Nanobody variants against a bacterial arylsulfatase regulatory protein

The target was a bacterial arylsulfatase regulatory protein, possibly a single domain of it: MTRTEMLEIMKRLDARANGLLLTGASDIDLLGGMFDLMPDFKALLDSPYNGEIEANARRFPGLYRYGVMLSNVAEGIADGAIRVPR

The starting nanobody, numbered sequentially along its chain, was: QVQLVESGGGLVQAGGSLRLSCAASGFTSNILYMHWYRQAPGKEREWVAAISGSDGSTHYADSVKGRFTISRDNAKNTVYLQMNSLKPEDTAVYYCNVSKRRTELSTSNYWGQGTQVTVSA

All structures and binding outcomes were computational predictions, and none was measured.

As a variant of the starting nanobody, the first parent, the CDR3 mutant R101L/R102Y/N109H was predicted to bind far more weakly. No reliable complex emerged. R101 and R102 had formed salt bridges with target D46 and E75, which uncharged replacements could not supply, and N109 had rested against target E54.

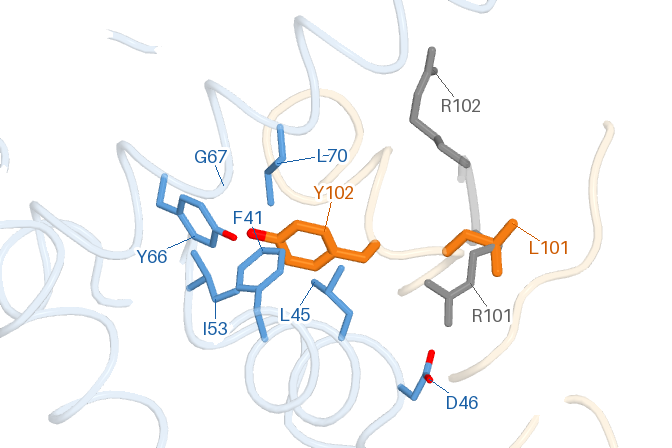
R102Y and R101L overlaid on the parent's pose near target L45, D46 and L70, with old side chains gray, new ones orange and target residues blue. Here and below, any dashes link polar atoms that lie close in one sampled model; the text counts only contacts that most of the models share.

Binding was evaluated for L32W/L105G/T107W, which greatly hurt it in the prediction. The model could not place this mutant confidently. Glycine removed the side chain touching target M38, while two tryptophans may have crowded the space around target L45.

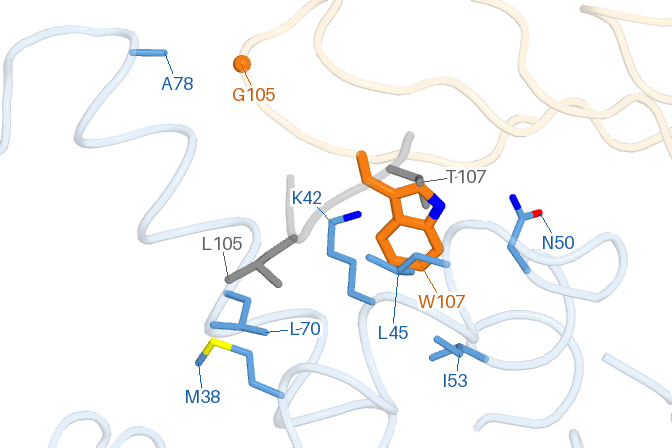
T107W and L105G overlaid on the parent's pose near target M38, K42 and L45.

With H59D/R102K/T107S, predicted binding came out much weaker than for the parent. The binding mode was again uncertain. Lysine kept the charge facing target E75, but aspartate and serine offered less surface for packing against target P48 and L45.

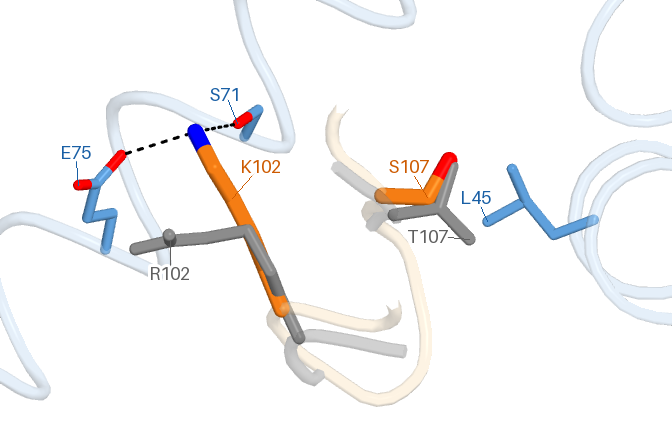
R102K and T107S with target L45, S71 and E75.

The computed consequence of L32I/T107V/N109R for complex formation was a loss. I32 met target D46, V107 stayed on target L45, and R109 exchanged packing on target E54 for a hydrogen bond to the target N50 backbone. However, the nanobody's H35 and W47 lost hydrogen bonds to target N50 and P48, suggesting a shifted fit.

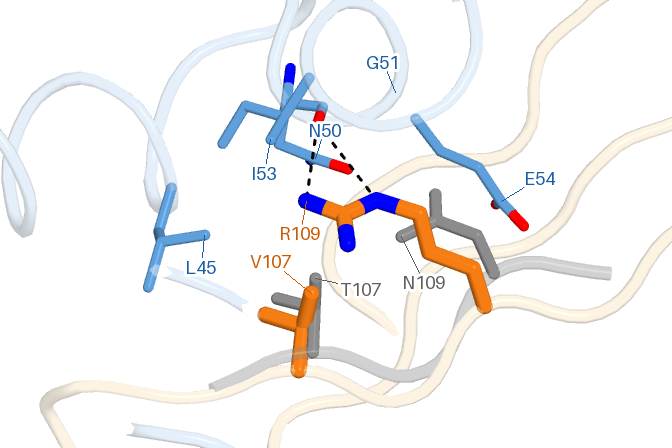
N109R and T107V with target L45, N50 and E54.

In the screen, D55G/G56D/S108I was predicted to leave binding about unchanged. Neither the two CDR2 positions nor position 108 in CDR3 touched the target consistently, before or after, and the parent was kept.

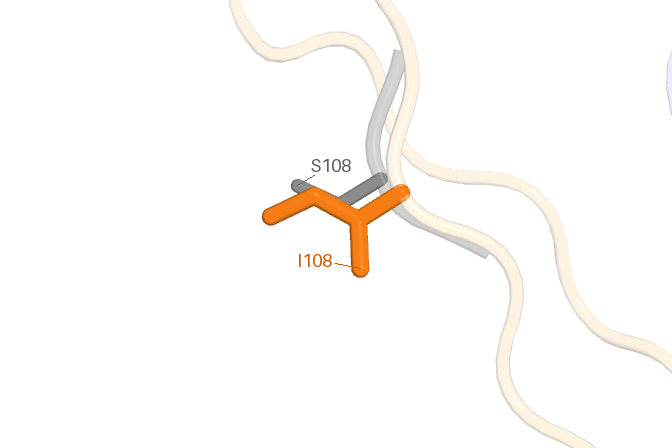
S108I, with no target residue close enough to be drawn.

The mutant L32M/G56D/L105W was a stronger predicted binder and became the parent. Whereas L105 had packed only on target M38, tryptophan also reached target K42 and L70. M32 merely grazed the target and D56 made no steady contact, so the broad indole ring was the likeliest contributor, although it was not tested alone.

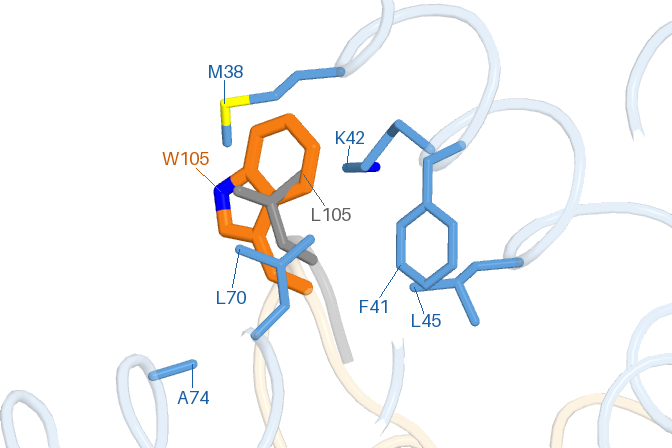
L105W with target M38, K42 and L70.

Evaluated alone, T107I helped predicted binding and was carried forward. Isoleucine kept the contact with target L45 and extended it to target N50, whose backbone gained a hydrogen bond from the nanobody's N109. A slightly larger, nonpolar side chain probably filled this site better than threonine.

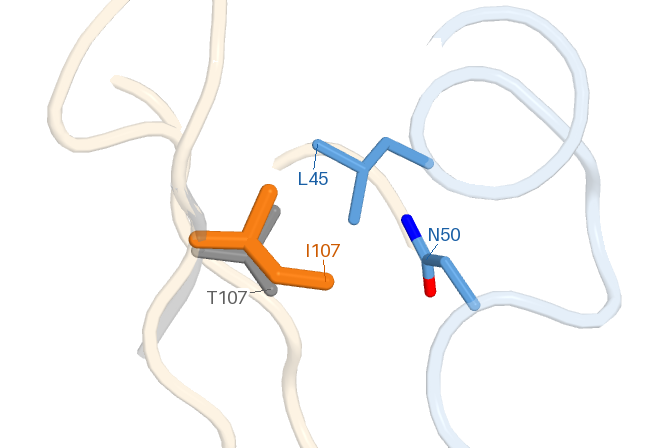
T107I with target L45 and N50.

With the reversions M32L/W105L/I107T, computed binding fell far below the parent's. Position 105 lost its contact with target K42, while position 107 and N109 lost theirs with target N50, consistent with the value of the larger CDR3 side chains.

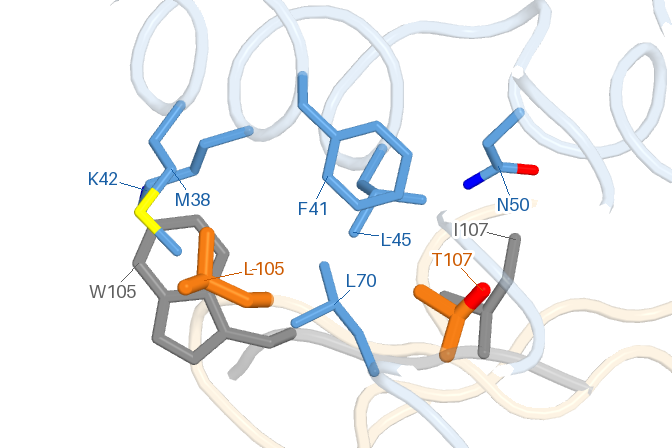
W105L and I107T with target M38, K42, L45 and N50.

For Y33L/A50L/R102G, the predicted consequence was a large loss. No dependable pose was found. The changes removed the CDR1 ring lying on target S47 and P48, added CDR2 bulk beside that proline, and eliminated the salt bridge to target E75.

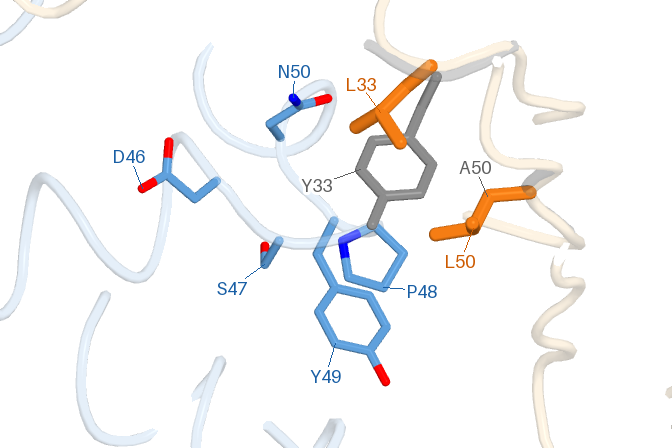
Y33L and A50L overlaid on the parent's pose near target S47, P48 and Y49.

H35L/H59Y/W105Q was predicted to weaken binding sharply. Leucine could not replace the hydrogen bonds from H35 to target N50 and the target P48 backbone. Y59 still packed on P48, and Q105 touched target M38 and L70 but no longer K42. Both the lost polar contacts and the missing indole may have mattered.

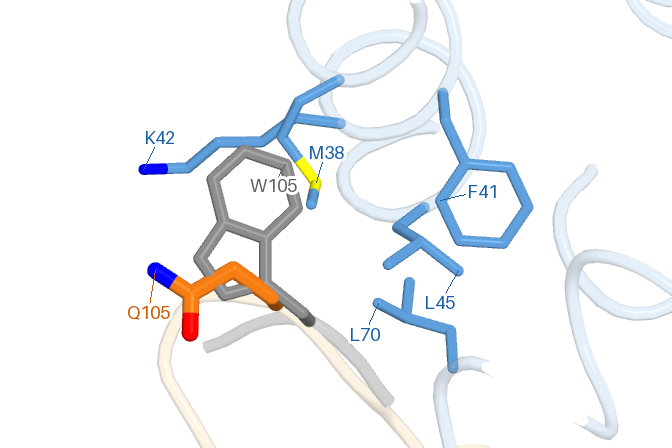
W105Q with target M38, K42 and L70.

As a variant of the parent, Y33R/A50G/S106T was expected to bind far more weakly. Its placement on the target was unresolved. Arginine and glycine plausibly cradled target P48 less well than tyrosine and alanine, while threonine added a branch where S106 had met target S71.

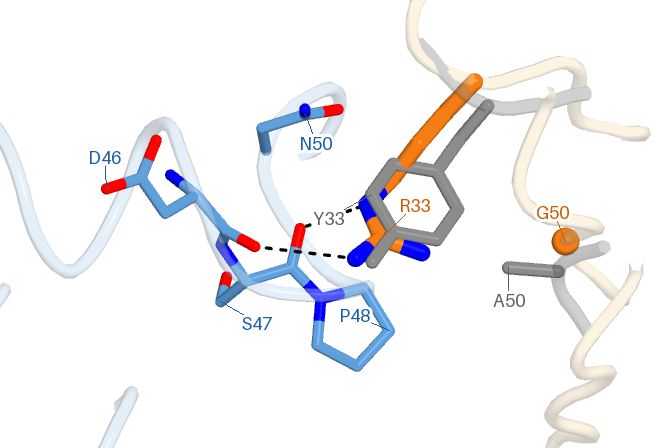
Y33R and A50G with target D46, S47 and P48.

Binding was modelled for M32F/R102L/S106H, which hurt it severely. F32 packed on target D46 and H106 remained against target S71, but L102 lost steady contact with the target, including the salt bridge to E75. Framework W47 also lost its hydrogen bond to target P48.

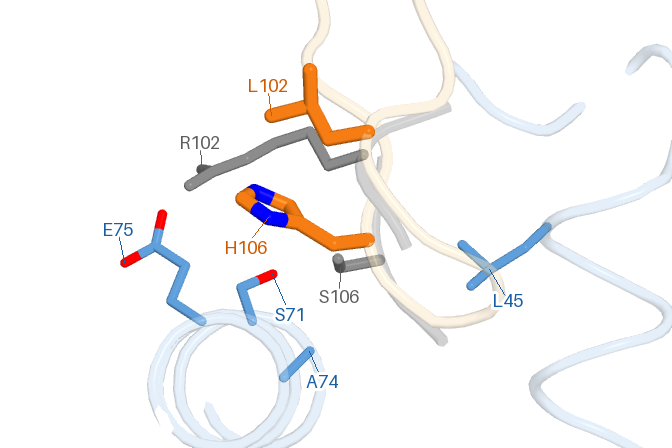
S106H and R102L with target S71, A74 and E75.

With Y33F/S99G/R102W, predicted binding came out far weaker. The complex could not be modelled reliably. The changes removed the tyrosine hydroxyl, the serine that hydrogen-bonded to target N50 and the charge paired with target E75, and their effects could not be separated.

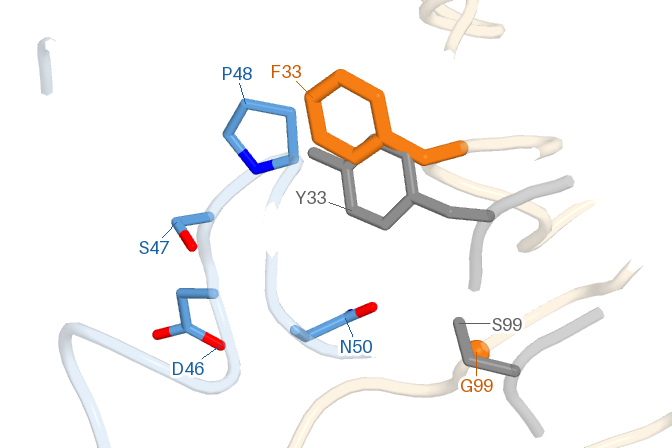
Y33F and S99G with target S47, P48 and N50.

The computed consequence of Y33K alone was a large loss. This single change left no credible pose. A flexible, charged lysine presumably could not reproduce the flat surface that tyrosine presented to target S47 and P48.

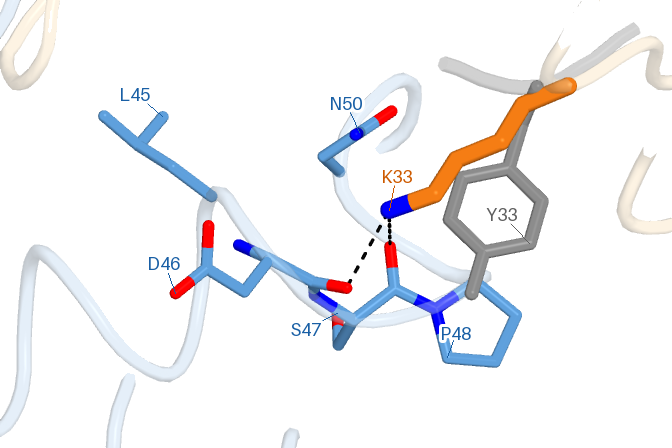
Y33K with target D46, S47 and P48.

In the screen, H59F/E104T/S108R was predicted to strengthen binding, and it became the parent. F59 and T104 preserved packing on target P48 and K42, respectively. R108 formed a salt bridge with target E75, where serine had made no steady contact, and S106 gained packing on that glutamate. A second arginine at this acidic site was an attractive explanation, though the less polar ring at 59 may also have helped.

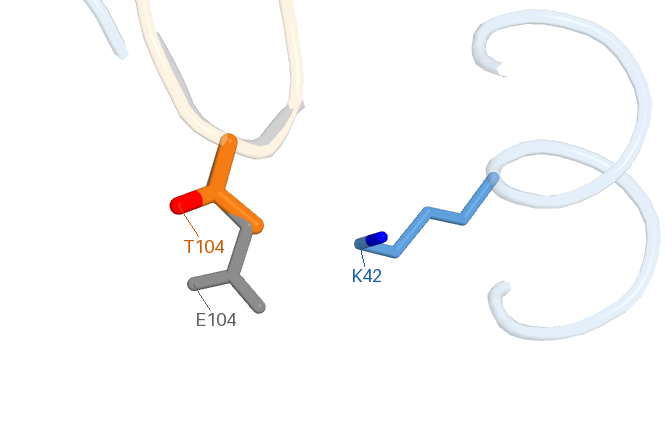
E104T with target K42.

The mutant Y33W/R102K/T103D was a weaker predicted binder than this parent. W33 retained packing and added hydrogen bonds to the target D46 and S47 backbones, while K102 kept the salt bridge to target E75 and bonded to target S71. However, positions 102, 103 and 106 all lost packing on E75, and S106 lost its hydrogen bond there, perhaps because the new aspartate repelled the glutamate.

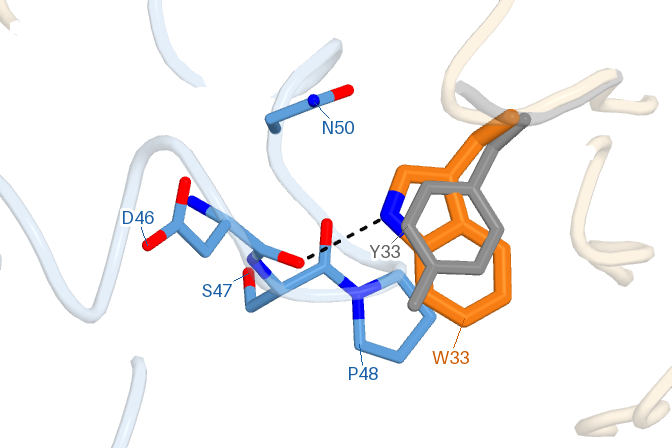
Y33W with target D46, S47 and P48.

Evaluation of the reversions M32L/F59H/W105L showed that they hurt predicted binding. Position 32 remained marginal and H59 still touched target P48, but L105 reached only target M38 and K42, leaving L70. Framework Y37 and W47 also lost contacts with target G51 and R3.

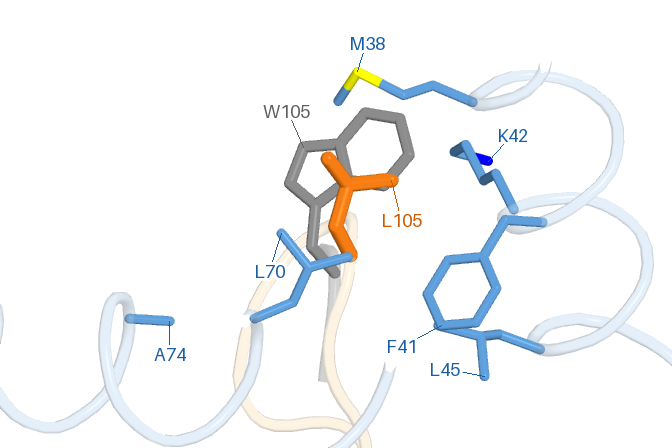
W105L with target M38, K42 and L70.

With Y33H/R102K/T103S, computed binding came out much weaker than for the parent. The smaller H33 ring touched target P48 but no longer S47. K102 kept its salt bridge, yet neither it nor S103 packed on target E75, and S106 lost its hydrogen bond there, suggesting that charge alone did not secure this site.

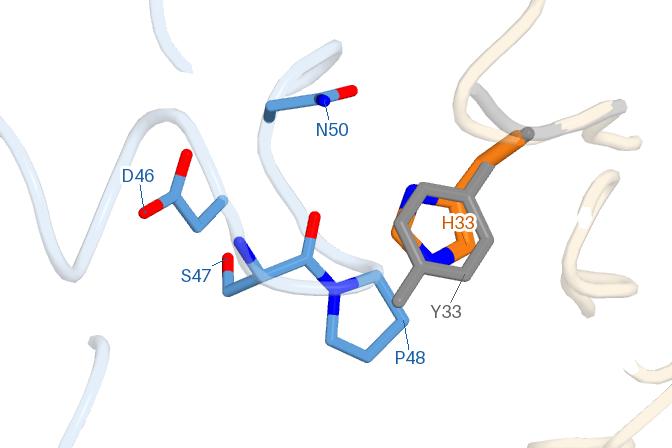
Y33H with target S47 and P48.

For R101V alone, the predicted consequence was a large loss. Valine gave up the salt bridge with target D46 and made no steady contact in its place. Framework Y37 and R45 also lost contacts with target G51 and A55, suggesting that the arginine helped hold the wider interface in position.

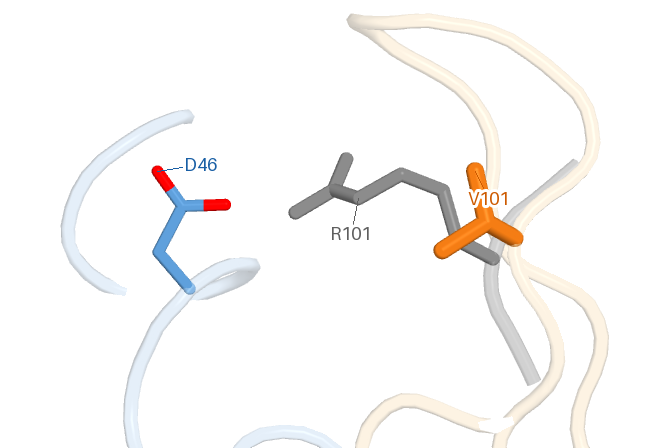
R101V with target D46.

The best design was the parent produced by H59F/E104T/S108R, which also carried L32M, G56D, L105W and T107I. Its interface was modelled confidently, and it was predicted to bind far better than the starting nanobody.

Its sequence was: QVQLVESGGGLVQAGGSLRLSCAASGFTSNIMYMHWYRQAPGKEREWVAAISGSDDSTFYADSVKGRFTISRDNAKNTVYLQMNSLKPEDTAVYYCNVSKRRTTWSIRNYWGQGTQVTVSA

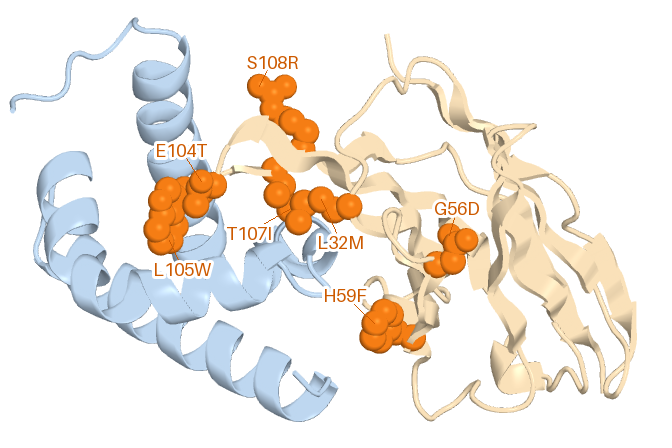
The final complex, with the target pale blue, the nanobody pale orange and side chains that differ from the start as orange spheres.

Overall, the predictions favored a nanobody that held the target's S47–P48–Y49 loop with aromatic side chains at 33, 47 and 59 and a small alanine at 50, while H35 and S99 hydrogen-bonded to target N50. In CDR3 they favored arginine at 101 for target D46, arginines at 102 and 108 for target E75, tryptophan at 105 across target M38, K42 and L70, and isoleucine at 107 against target L45 and N50. Framework Y37, R45 and W111 completed the interface along the target helix spanning G51 to A55.

The clearest evidence came from single changes, which favored isoleucine over threonine at 107 and argued against lysine at 33 and valine at 101. Combined changes suggested, less directly, avoiding any replacement of Y33 or R102, a smaller side chain at 105, a nonpolar one at 35, or an acidic one near target E75.